Designing an antibody Fv against a GerMN domain

How does an antibody hold a surface where acidic side chains lie right beside greasy ones? Carboxylates need polar partners and tend to repel other acids, while leucines are best covered by nonpolar groups. This mixture is the problem posed by a site on the GerMN domain-containing protein of Clostridioides difficile. All structures and binding effects described here are predicted by computation, and none has been measured.

Target sequence: MYSFDVDKTDLIENKVDLNKIDENTLFEELQKLKVVPESAKLNSFTTKDIDGVKTGILDVSSDFTKSNLGSDAETLMLDSVARTYIKNMNVEQIKITVDGSNYESGHIVLEEGDYLK

Starting Fv: VH: DVQLQESGPSLVKPSQTLSLTCSVTGDAIKVYLTSWIRKFPGNRLEYMGYVSKGGLRNYNPSLKSRISITRDTSKNQYYLDLNSVTTEDTATYYCANSFLGYWGQGTLVTVSA VL: DIVLTQSPATLSVTPGNSVSLSCRASQSVSNNLHWYQQKSHESPRLLIKFASRSLSGIPSRFSGSGSGTDFTLSINSVETEDFGMYFCQQDMFGPHTFGGGTKLEIK

This is the structural model for those sequences.
């Protein structure tokens, strides 16, 4: 599991014992670590091969974008989420969408070809 | 500690591309976000944009049509390209890690015919 | 763009006296306001992040306060090494913006 530390400008690895490791338990644990807002929901997680790269498509609810973070801290948050799923879900990169659309938070916009690694 | 160092040409002609390199040494693992900032004559600072170690980029909209910030994580190097420069782009250019407050020494780039 | 208005533009002080530097944002930036010092011929140095958090190694005479739109950097008992430029910077909204700076100089 990965969280972020704005004081260190870095991600923090958290060793967490889960009874079951899947897209839902990872999402819930990120909420416990306060990486992801508690009000956010995971709509779906799917995998596909994009140009030979195994990609996780993480679709989240709009509350995911409603953190009270500045843009630099939001970047760390997004990379924390991506690295958590990459480490645990056998994918090489992550695409985050919001209710089926491209990620847009008012600070950060991820376009169709933007992936997190 | 972390050290950042800007390098590149000190003189660029109008309409050319300004290309700068930020080299990170020391405890480079601490540098997750690398920003480019420039200081114009008269002490005005402008935030140009950043790239994360994970590849996420964010540019100042006023520069978005002309700017590219890229990275080579294997070399701990970060690159700024600014296209179609004019004399108004004359400034001291810094690379920085904003959260940790590490800044390079800055490099003066003059745009002149 | 968020405009940060720093005042005064120049502040003359005798060493040993205390000063306050103001930064006003054109709209709320919550606590996403940071203070930098830049001495002549040096790069900027981060003093205070998130309005009030001092970095390790920053003298305790520097302190920050405020939230929303009104922010203050306080320097208790100014020392001769403190003279130079001070900038505020916000990162709540893109693009990140800097204030015009306050020059702290010897009276």
């Amino acid at each position: 599991m990965y969280s972020f530390d704005v004081d260190k400008t870095d991600l923090i690895e958290n060793k967490v014992d889960l009874n079951k490791i899947d897209e839902n338990t990872l999402f819930e644990e990120l909420q416990k670590l306060k990486v992801v807002p508690e009000s956010a929901k995971l709509n779906s997680f799917t995998t596909k091969d994009i140009d030979g790269v195994k990609t996780g498509i993480l679709d989240v609810s709009s509350d995911f974008t409603k953190s009270n973070l500045g843009s630099d801290a939001e970047t760390l948050m997004l990379d924390s989420v991506a690295r958590t799923y990459i480490k645990n879900m056998n994918v090489e990169q992550i695409k985050i969408t919001v209710d089926g659309s491209n990620y847009e938070s008012g600070h950060i916009v991820l376009e169709e070809g933007d992936y997190l690694k | 500690d972390v050290q950042l160092q800007e390098s590149g040409p000190s003189l660029v002609k109008p309409s050319q591309t300004l290309s700068l390199t930020c080299s990170v040494t020391g405890d480079a693992i601490k540098v997750y976000l690398t920003s480019w900032i420039r200081k114009f004559p008269g002490n005005r600072l402008e935030y140009m944009g950043y790239v994360s170690k994970g590849g996420l980029r964010n540019y100042n909209p006023s520069l978005k049509s002309r700017i590219s910030i890229t990275r080579d994580t294997s070399k701990n190097q970060y690159y700024l390209d600014l296209n179609s420069v004019t004399t108004e782009d004359t400034a001291t250019y810094y690379c920085a890690n904003s959260f940790l407050g590490y800044w390079g020494q800055g490099t003066l780039v003059t745009v002149s015919a | 763009d968020i405009v940060l208005t720093q005042s005064p533009a120049t502040l003359s002080v005798t060493p040993g006296n205390s000063v306050s530097l103001s930064c006003r944002a054109s709209q709320s930036v919550s606590n996403n306001l940071h203070w930098y010092q830049q001495k002549s011929h040096e790069s900027p140095r981060l003093l205070i992040k998130f309005a009030s958090r001092s970095l390790s190694g920053i003298p305790s005479r520097f302190s920050g306060s405020g939230s929303g739109t009104d922010f203050t950097l306080s320097i208790n008992s100014v020392e001769t090494e403190d003279f130079g430029m001070y900038f505020c910077q916000q990162d709540m909204f893109g693009p990140h913006t800097f204030g015009g700076g306050t020059k702290l100089e010897i009276k």

Binder residues are marked HC (heavy chain) or LC (light chain), and unmarked residues are the target's. Numbering runs sequentially along each chain. The site centers on a helical stretch bearing S71, D72, T75, L76, D79 and R83, flanked by a strand carrying T9, D10 and L11 and by loops that include D7, H107 and K117. Each variant is built on, and compared with, the incumbent, the best design so far.

Q: What does HC K53F + LC D91N do to the starting design?

A: It comes out ahead in the prediction and becomes the incumbent. LC D91 held a negative charge near D72, whereas the similarly sized but neutral asparagine hydrogen-bonds to that carboxylate. In HC CDR2, a lysine with no stable partner gives way to a phenylalanine lying against R83. Relief of repulsion and added packing are both plausible, and their shares cannot be separated.

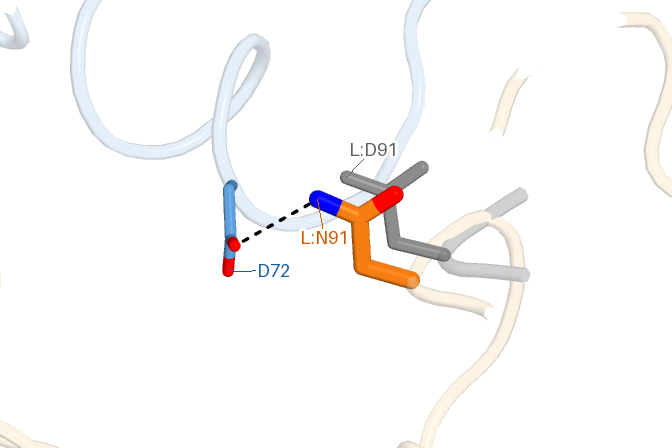
LC D91N beside target D72, with the old side chain gray, the new one orange and target residues blue. These views use one predicted model apiece and draw its polar contacts as dashes; a bond that most other predictions lack is treated as absent in the text.

Q: How does HC F53S + LC N91D fare?

A: The calculation disfavors it, and the incumbent stays. The variant cannot be placed reliably on the target, so its contacts are unknown. Removing the ring and restoring the acid could each be responsible.

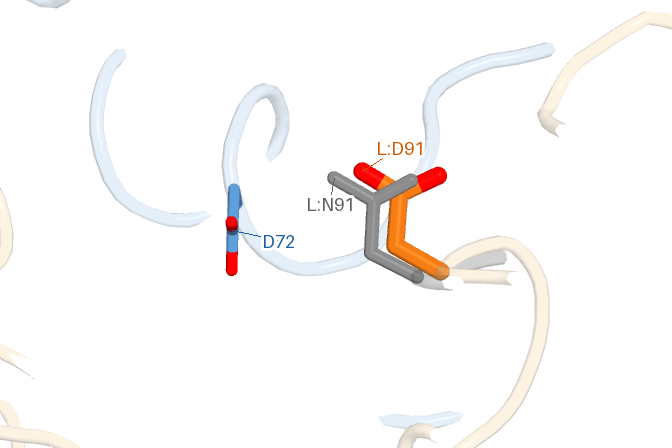
LC N91D shown with target D72.

Q: What happens with HC V31A + LC R53T?

A: The pair is predicted to be tolerated, with no clear change, and is not adopted. Neither side chain at HC 31 engages the target consistently. LC R53T removes a CDR2 salt bridge to D7, which suggests that this ion pair contributes little.

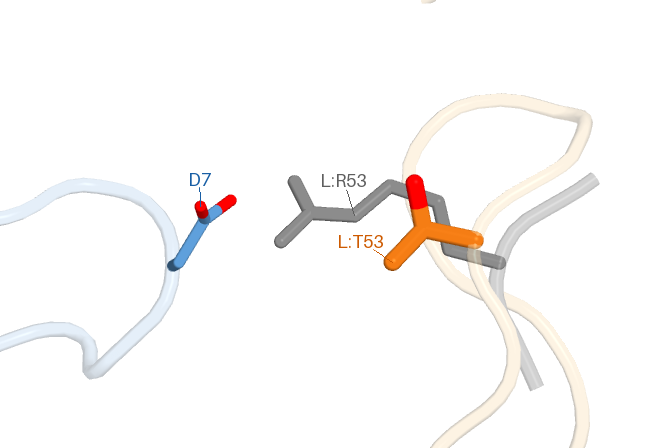
LC R53T shown with target D7.

Q: What about HC L33W alone?

A: Predicted affinity is higher, and the swap is kept. In CDR1, the leucine touched T9, D72 and T75; the broader indole covers these and also reaches L76. HC F53 meanwhile shifts from R83 to T9, D10 and L11. As the only swap, tryptophan earns the credit, probably by filling the space against the helix more fully.

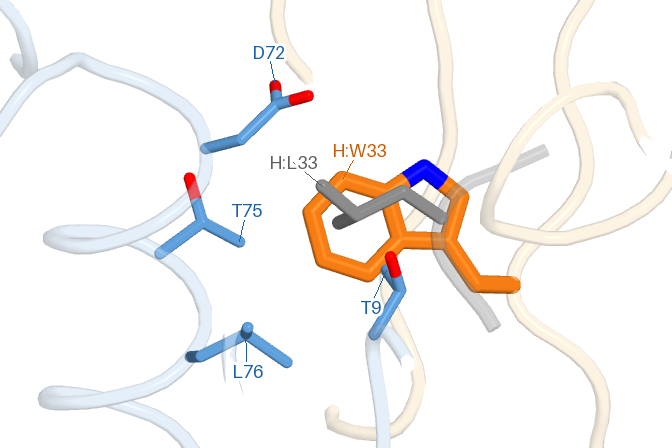
HC L33W with target T9, D72, T75 and L76.

Q: Where does HC F53H + HC R57T land?

A: It comes out behind in the prediction and is dropped. Phenylalanine lay against T9, D10, L11 and L76, but the smaller, more polar histidine only grazes D79 and R83. HC 57 has no lasting contact in either form, so lost nonpolar packing is the likelier cause.

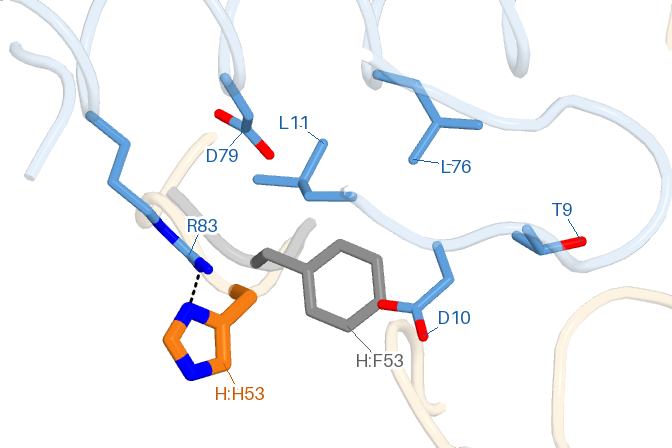
HC F53H with target T9, D10, L11, L76, D79 and R83.

Q: What follows from LC R53A + LC N91D?

A: The result is a predicted loss, leaving the incumbent in place. The D7 salt bridge disappears, and LC 91 in CDR3 trades its hydrogen bond to D72 for an encounter between like charges, despite bonding to S71 through the backbone. Since losing the salt bridge was tolerated earlier, the acid is the stronger suspect.

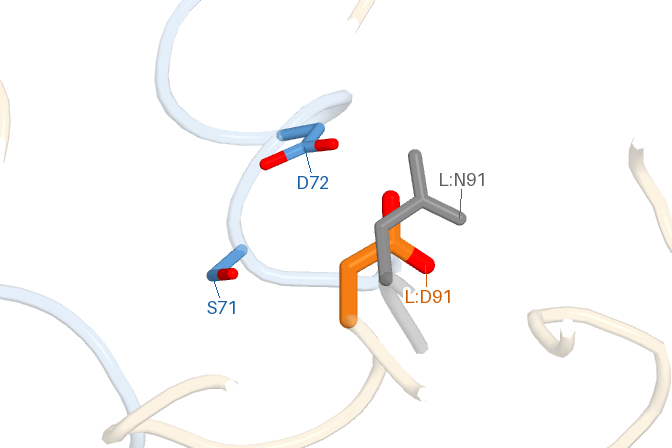
LC N91D with target S71 and D72.

Q: How does HC S52K + HC F53N compare?

A: It is predicted to be damaging and is set aside. Lysine replaces the serine's hydrogen bond to D79 with a salt bridge, but asparagine holds none of the ring's contacts. HC G54 also loses its backbone bonds to D79 and K117. The new ion pair apparently cannot compensate for a loosened CDR2.

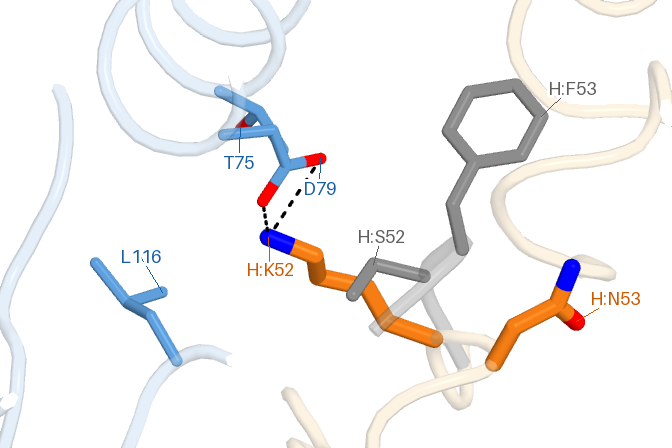
HC F53N and HC S52K with target T75, D79 and L116, the old binder laid onto the new pose.

Q: What is the effect of HC W33L + HC Y50F?

A: Predicted affinity is lower, so neither swap is kept. Leucine gives up T9 and L76, and HC F53 slides back toward R83. Without its hydroxyl, HC 50 cannot hydrogen-bond to T75 and merely brushes it. Undoing the tryptophan could explain the loss by itself, so the hydroxyl's value remains uncertain.

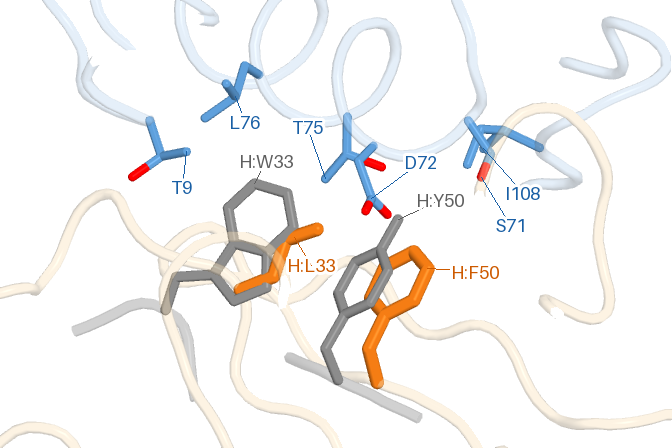
HC W33L and HC Y50F with target T9, S71, D72, T75, L76 and I108.

Q: What comes of HC G55E + HC G101Q + LC M92Y + LC G94S?

A: The calculation favors it, and all four swaps carry forward. In LC CDR3, methionine only skimmed the target, while tyrosine rests against L69, G70 and H107 and its backbone bonds to S71 and H107. LC S94 adds a hydrogen bond to the H107 backbone. HC E55 touches K117, and HC Q101 finds no regular partner. HC Y32 also takes over the strand contacts from HC F53. Better coverage of the loops may explain the gain, but no swap is isolated.

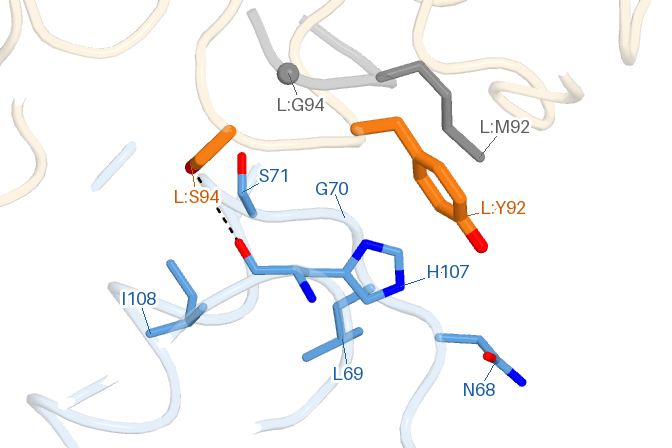
LC M92Y and LC G94S with target N68, L69, G70, S71, H107 and I108.

Q: What does HC G54T + LC H96N do?

A: The prediction is about level, and the incumbent stands. Threonine supplies what glycine lacks, a side chain that hydrogen-bonds to D79 and nestles against R83, L116 and K117. LC N96 still bonds to D72 but loses the histidine's packing, and LC S94 lets go of H107. Gains and losses may cancel.

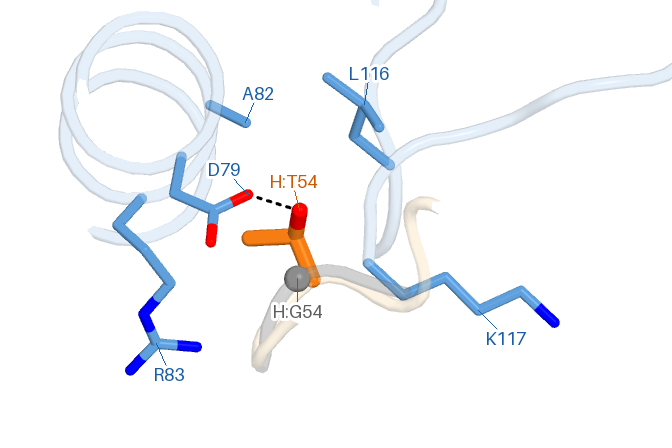
HC G54T with target D79, A82, R83, L116 and K117.

Q: And HC S52Y + HC G54N?

A: This is a large predicted loss, and it is discarded. Tyrosine still hydrogen-bonds to D79, but HC 54 loses its backbone bonds to D79 and K117, and HC Y50 no longer lies against T75. A bulky ring in place of serine may push the loop off the helix, although the asparagine could also be at fault.

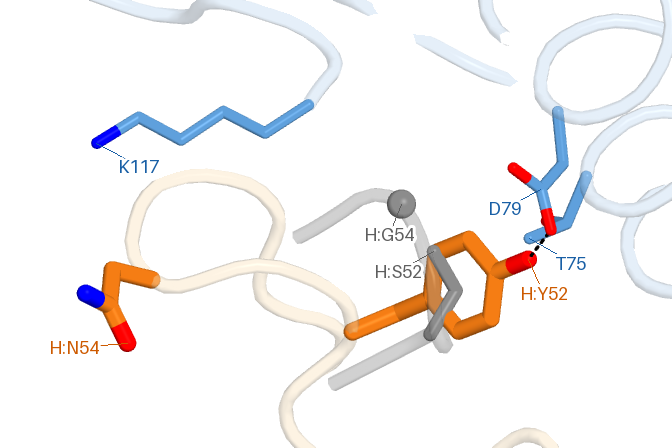
HC S52Y and HC G54N with target T75, D79 and K117.

Q: How does HC G54T + HC S98G turn out?

A: It is predicted to be advantageous and becomes the incumbent. Threonine again engages D79, R83, L116 and K117, now retaining both of glycine's backbone bonds, and HC F53 regains L11. In CDR3, HC 98 only grazes T9 and D72 either way. The contacts point to threonine, with LC H96 intact this time, though the new glycine may help by altering its loop.

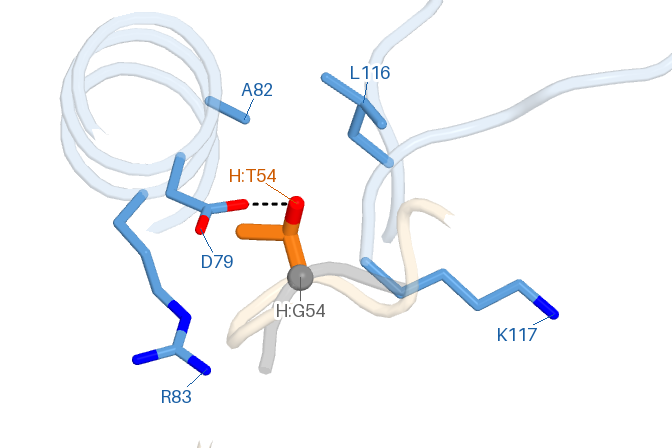
HC G54T with target D79, A82, R83, L116 and K117.

Q: What changes with HC V31G + HC Y32Q?

A: There is a predicted gain, and both swaps are adopted. HC Y32 has by now lost its hold on the target, glutamine only just reaches R83, and HC 31 remains unengaged. The contacts do not explain this result.

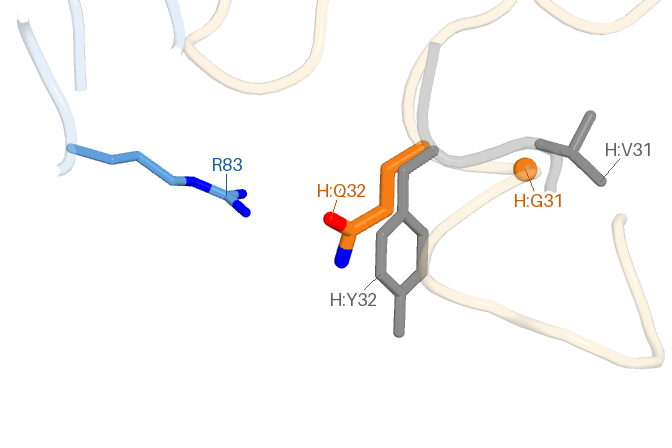
HC Y32Q and HC V31G with target R83.

Q: What about HC I29V + HC S52I + HC G98E + LC N91H?

A: It falls far behind in the prediction and is not kept. Isoleucine touches T75 and D79 but cannot make the serine's hydrogen bond, and HC F53 leaves D10, L11 and L76. HC E98 meets T9, bringing an acid to an acidic site. LC H91 preserves the bond to D72, and HC V29 loses only a faint contact with D10. Disruption of CDR2 is one plausible cause among several.

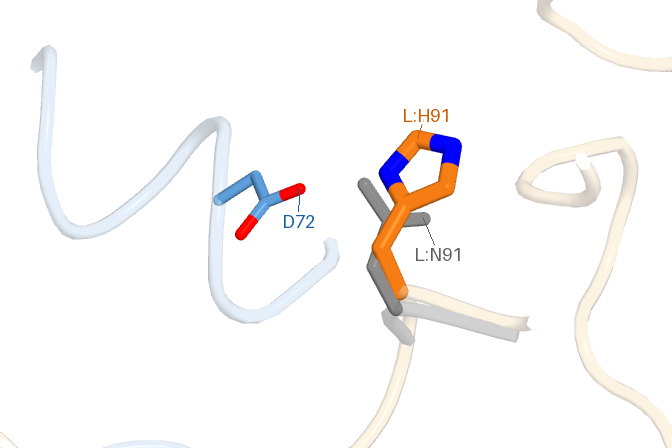
LC N91H shown with target D72.

Q: How does HC F53Y + HC T54N + HC E55D + LC Y92T fare?

A: Predicted affinity is much lower, and the incumbent remains. HC Y53 keeps most of the ring's contacts and bonds to the T9 backbone. HC N54 gains a hydrogen bond to R83 but loses L116 and the side-chain bond to D79, while HC 55 stays marginal. LC T92 retains the backbone bond to S71 but abandons G70 and H107. The losses at HC 54 and LC 92 seem the likeliest causes.

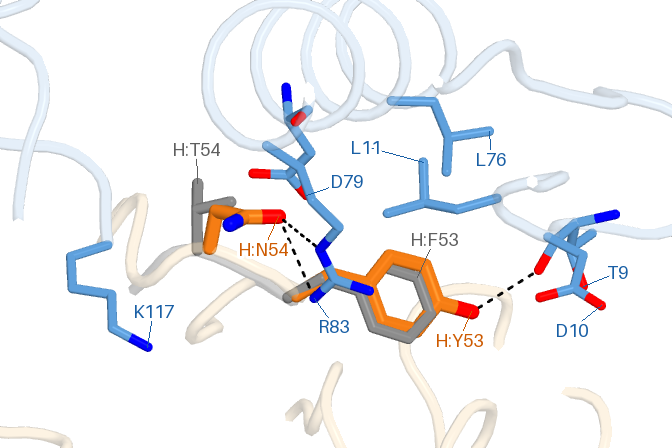
HC F53Y and HC T54N with target T9, D10, L11, L76, D79, R83 and K117.

The best design overall is the incumbent reached with HC V31G + HC Y32Q. It is predicted to bind far better than the start, with a confidently modelled interface.

Final Fv: VH: DVQLQESGPSLVKPSQTLSLTCSVTGDAIKGQWTSWIRKFPGNRLEYMGYVSFTELRNYNPSLKSRISITRDTSKNQYYLDLNSVTTEDTATYYCANGFLQYWGQGTLVTVSA VL: DIVLTQSPATLSVTPGNSVSLSCRASQSVSNNLHWYQQKSHESPRLLIKFASRSLSGIPSRFSGSGSGTDFTLSINSVETEDFGMYFCQQNYFSPHTFGGGTKLEIK

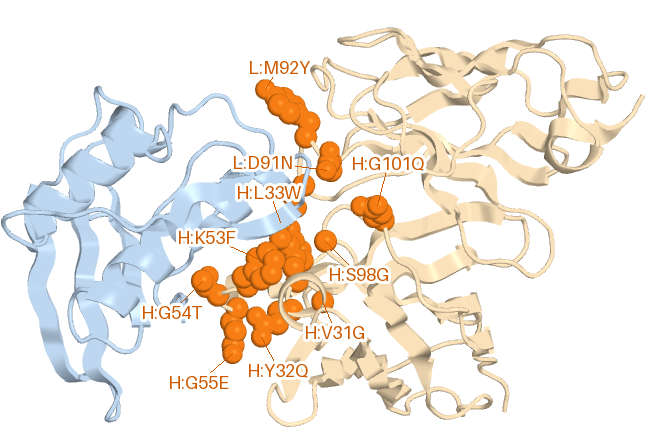
The whole final complex, with the target pale blue, the binder pale orange and side chains that differ from the start as orange spheres.

On this target, the predictions favor aromatic cover for the nonpolar surfaces. Tryptophan at HC 33, over T75 and L76, has the most direct support. Phenylalanine at HC 53 covers L11 and L76, and tyrosine at LC 92 covers G70 and H107. HC Y50, HC L56 and HC F99 complete the packing around the helix.

For the helix's acids, the predictions favor compact, neutral hydrogen-bond donors: LC N91, supported by LC H96, for D72, and HC S52 and HC T54 for D79. The salt bridge to D7 appears dispensable. The calculation disfavors variants with aspartate at LC 91, larger residues at HC 52, smaller polar residues at HC 53 or asparagine at HC 54, although each of these came with other swaps.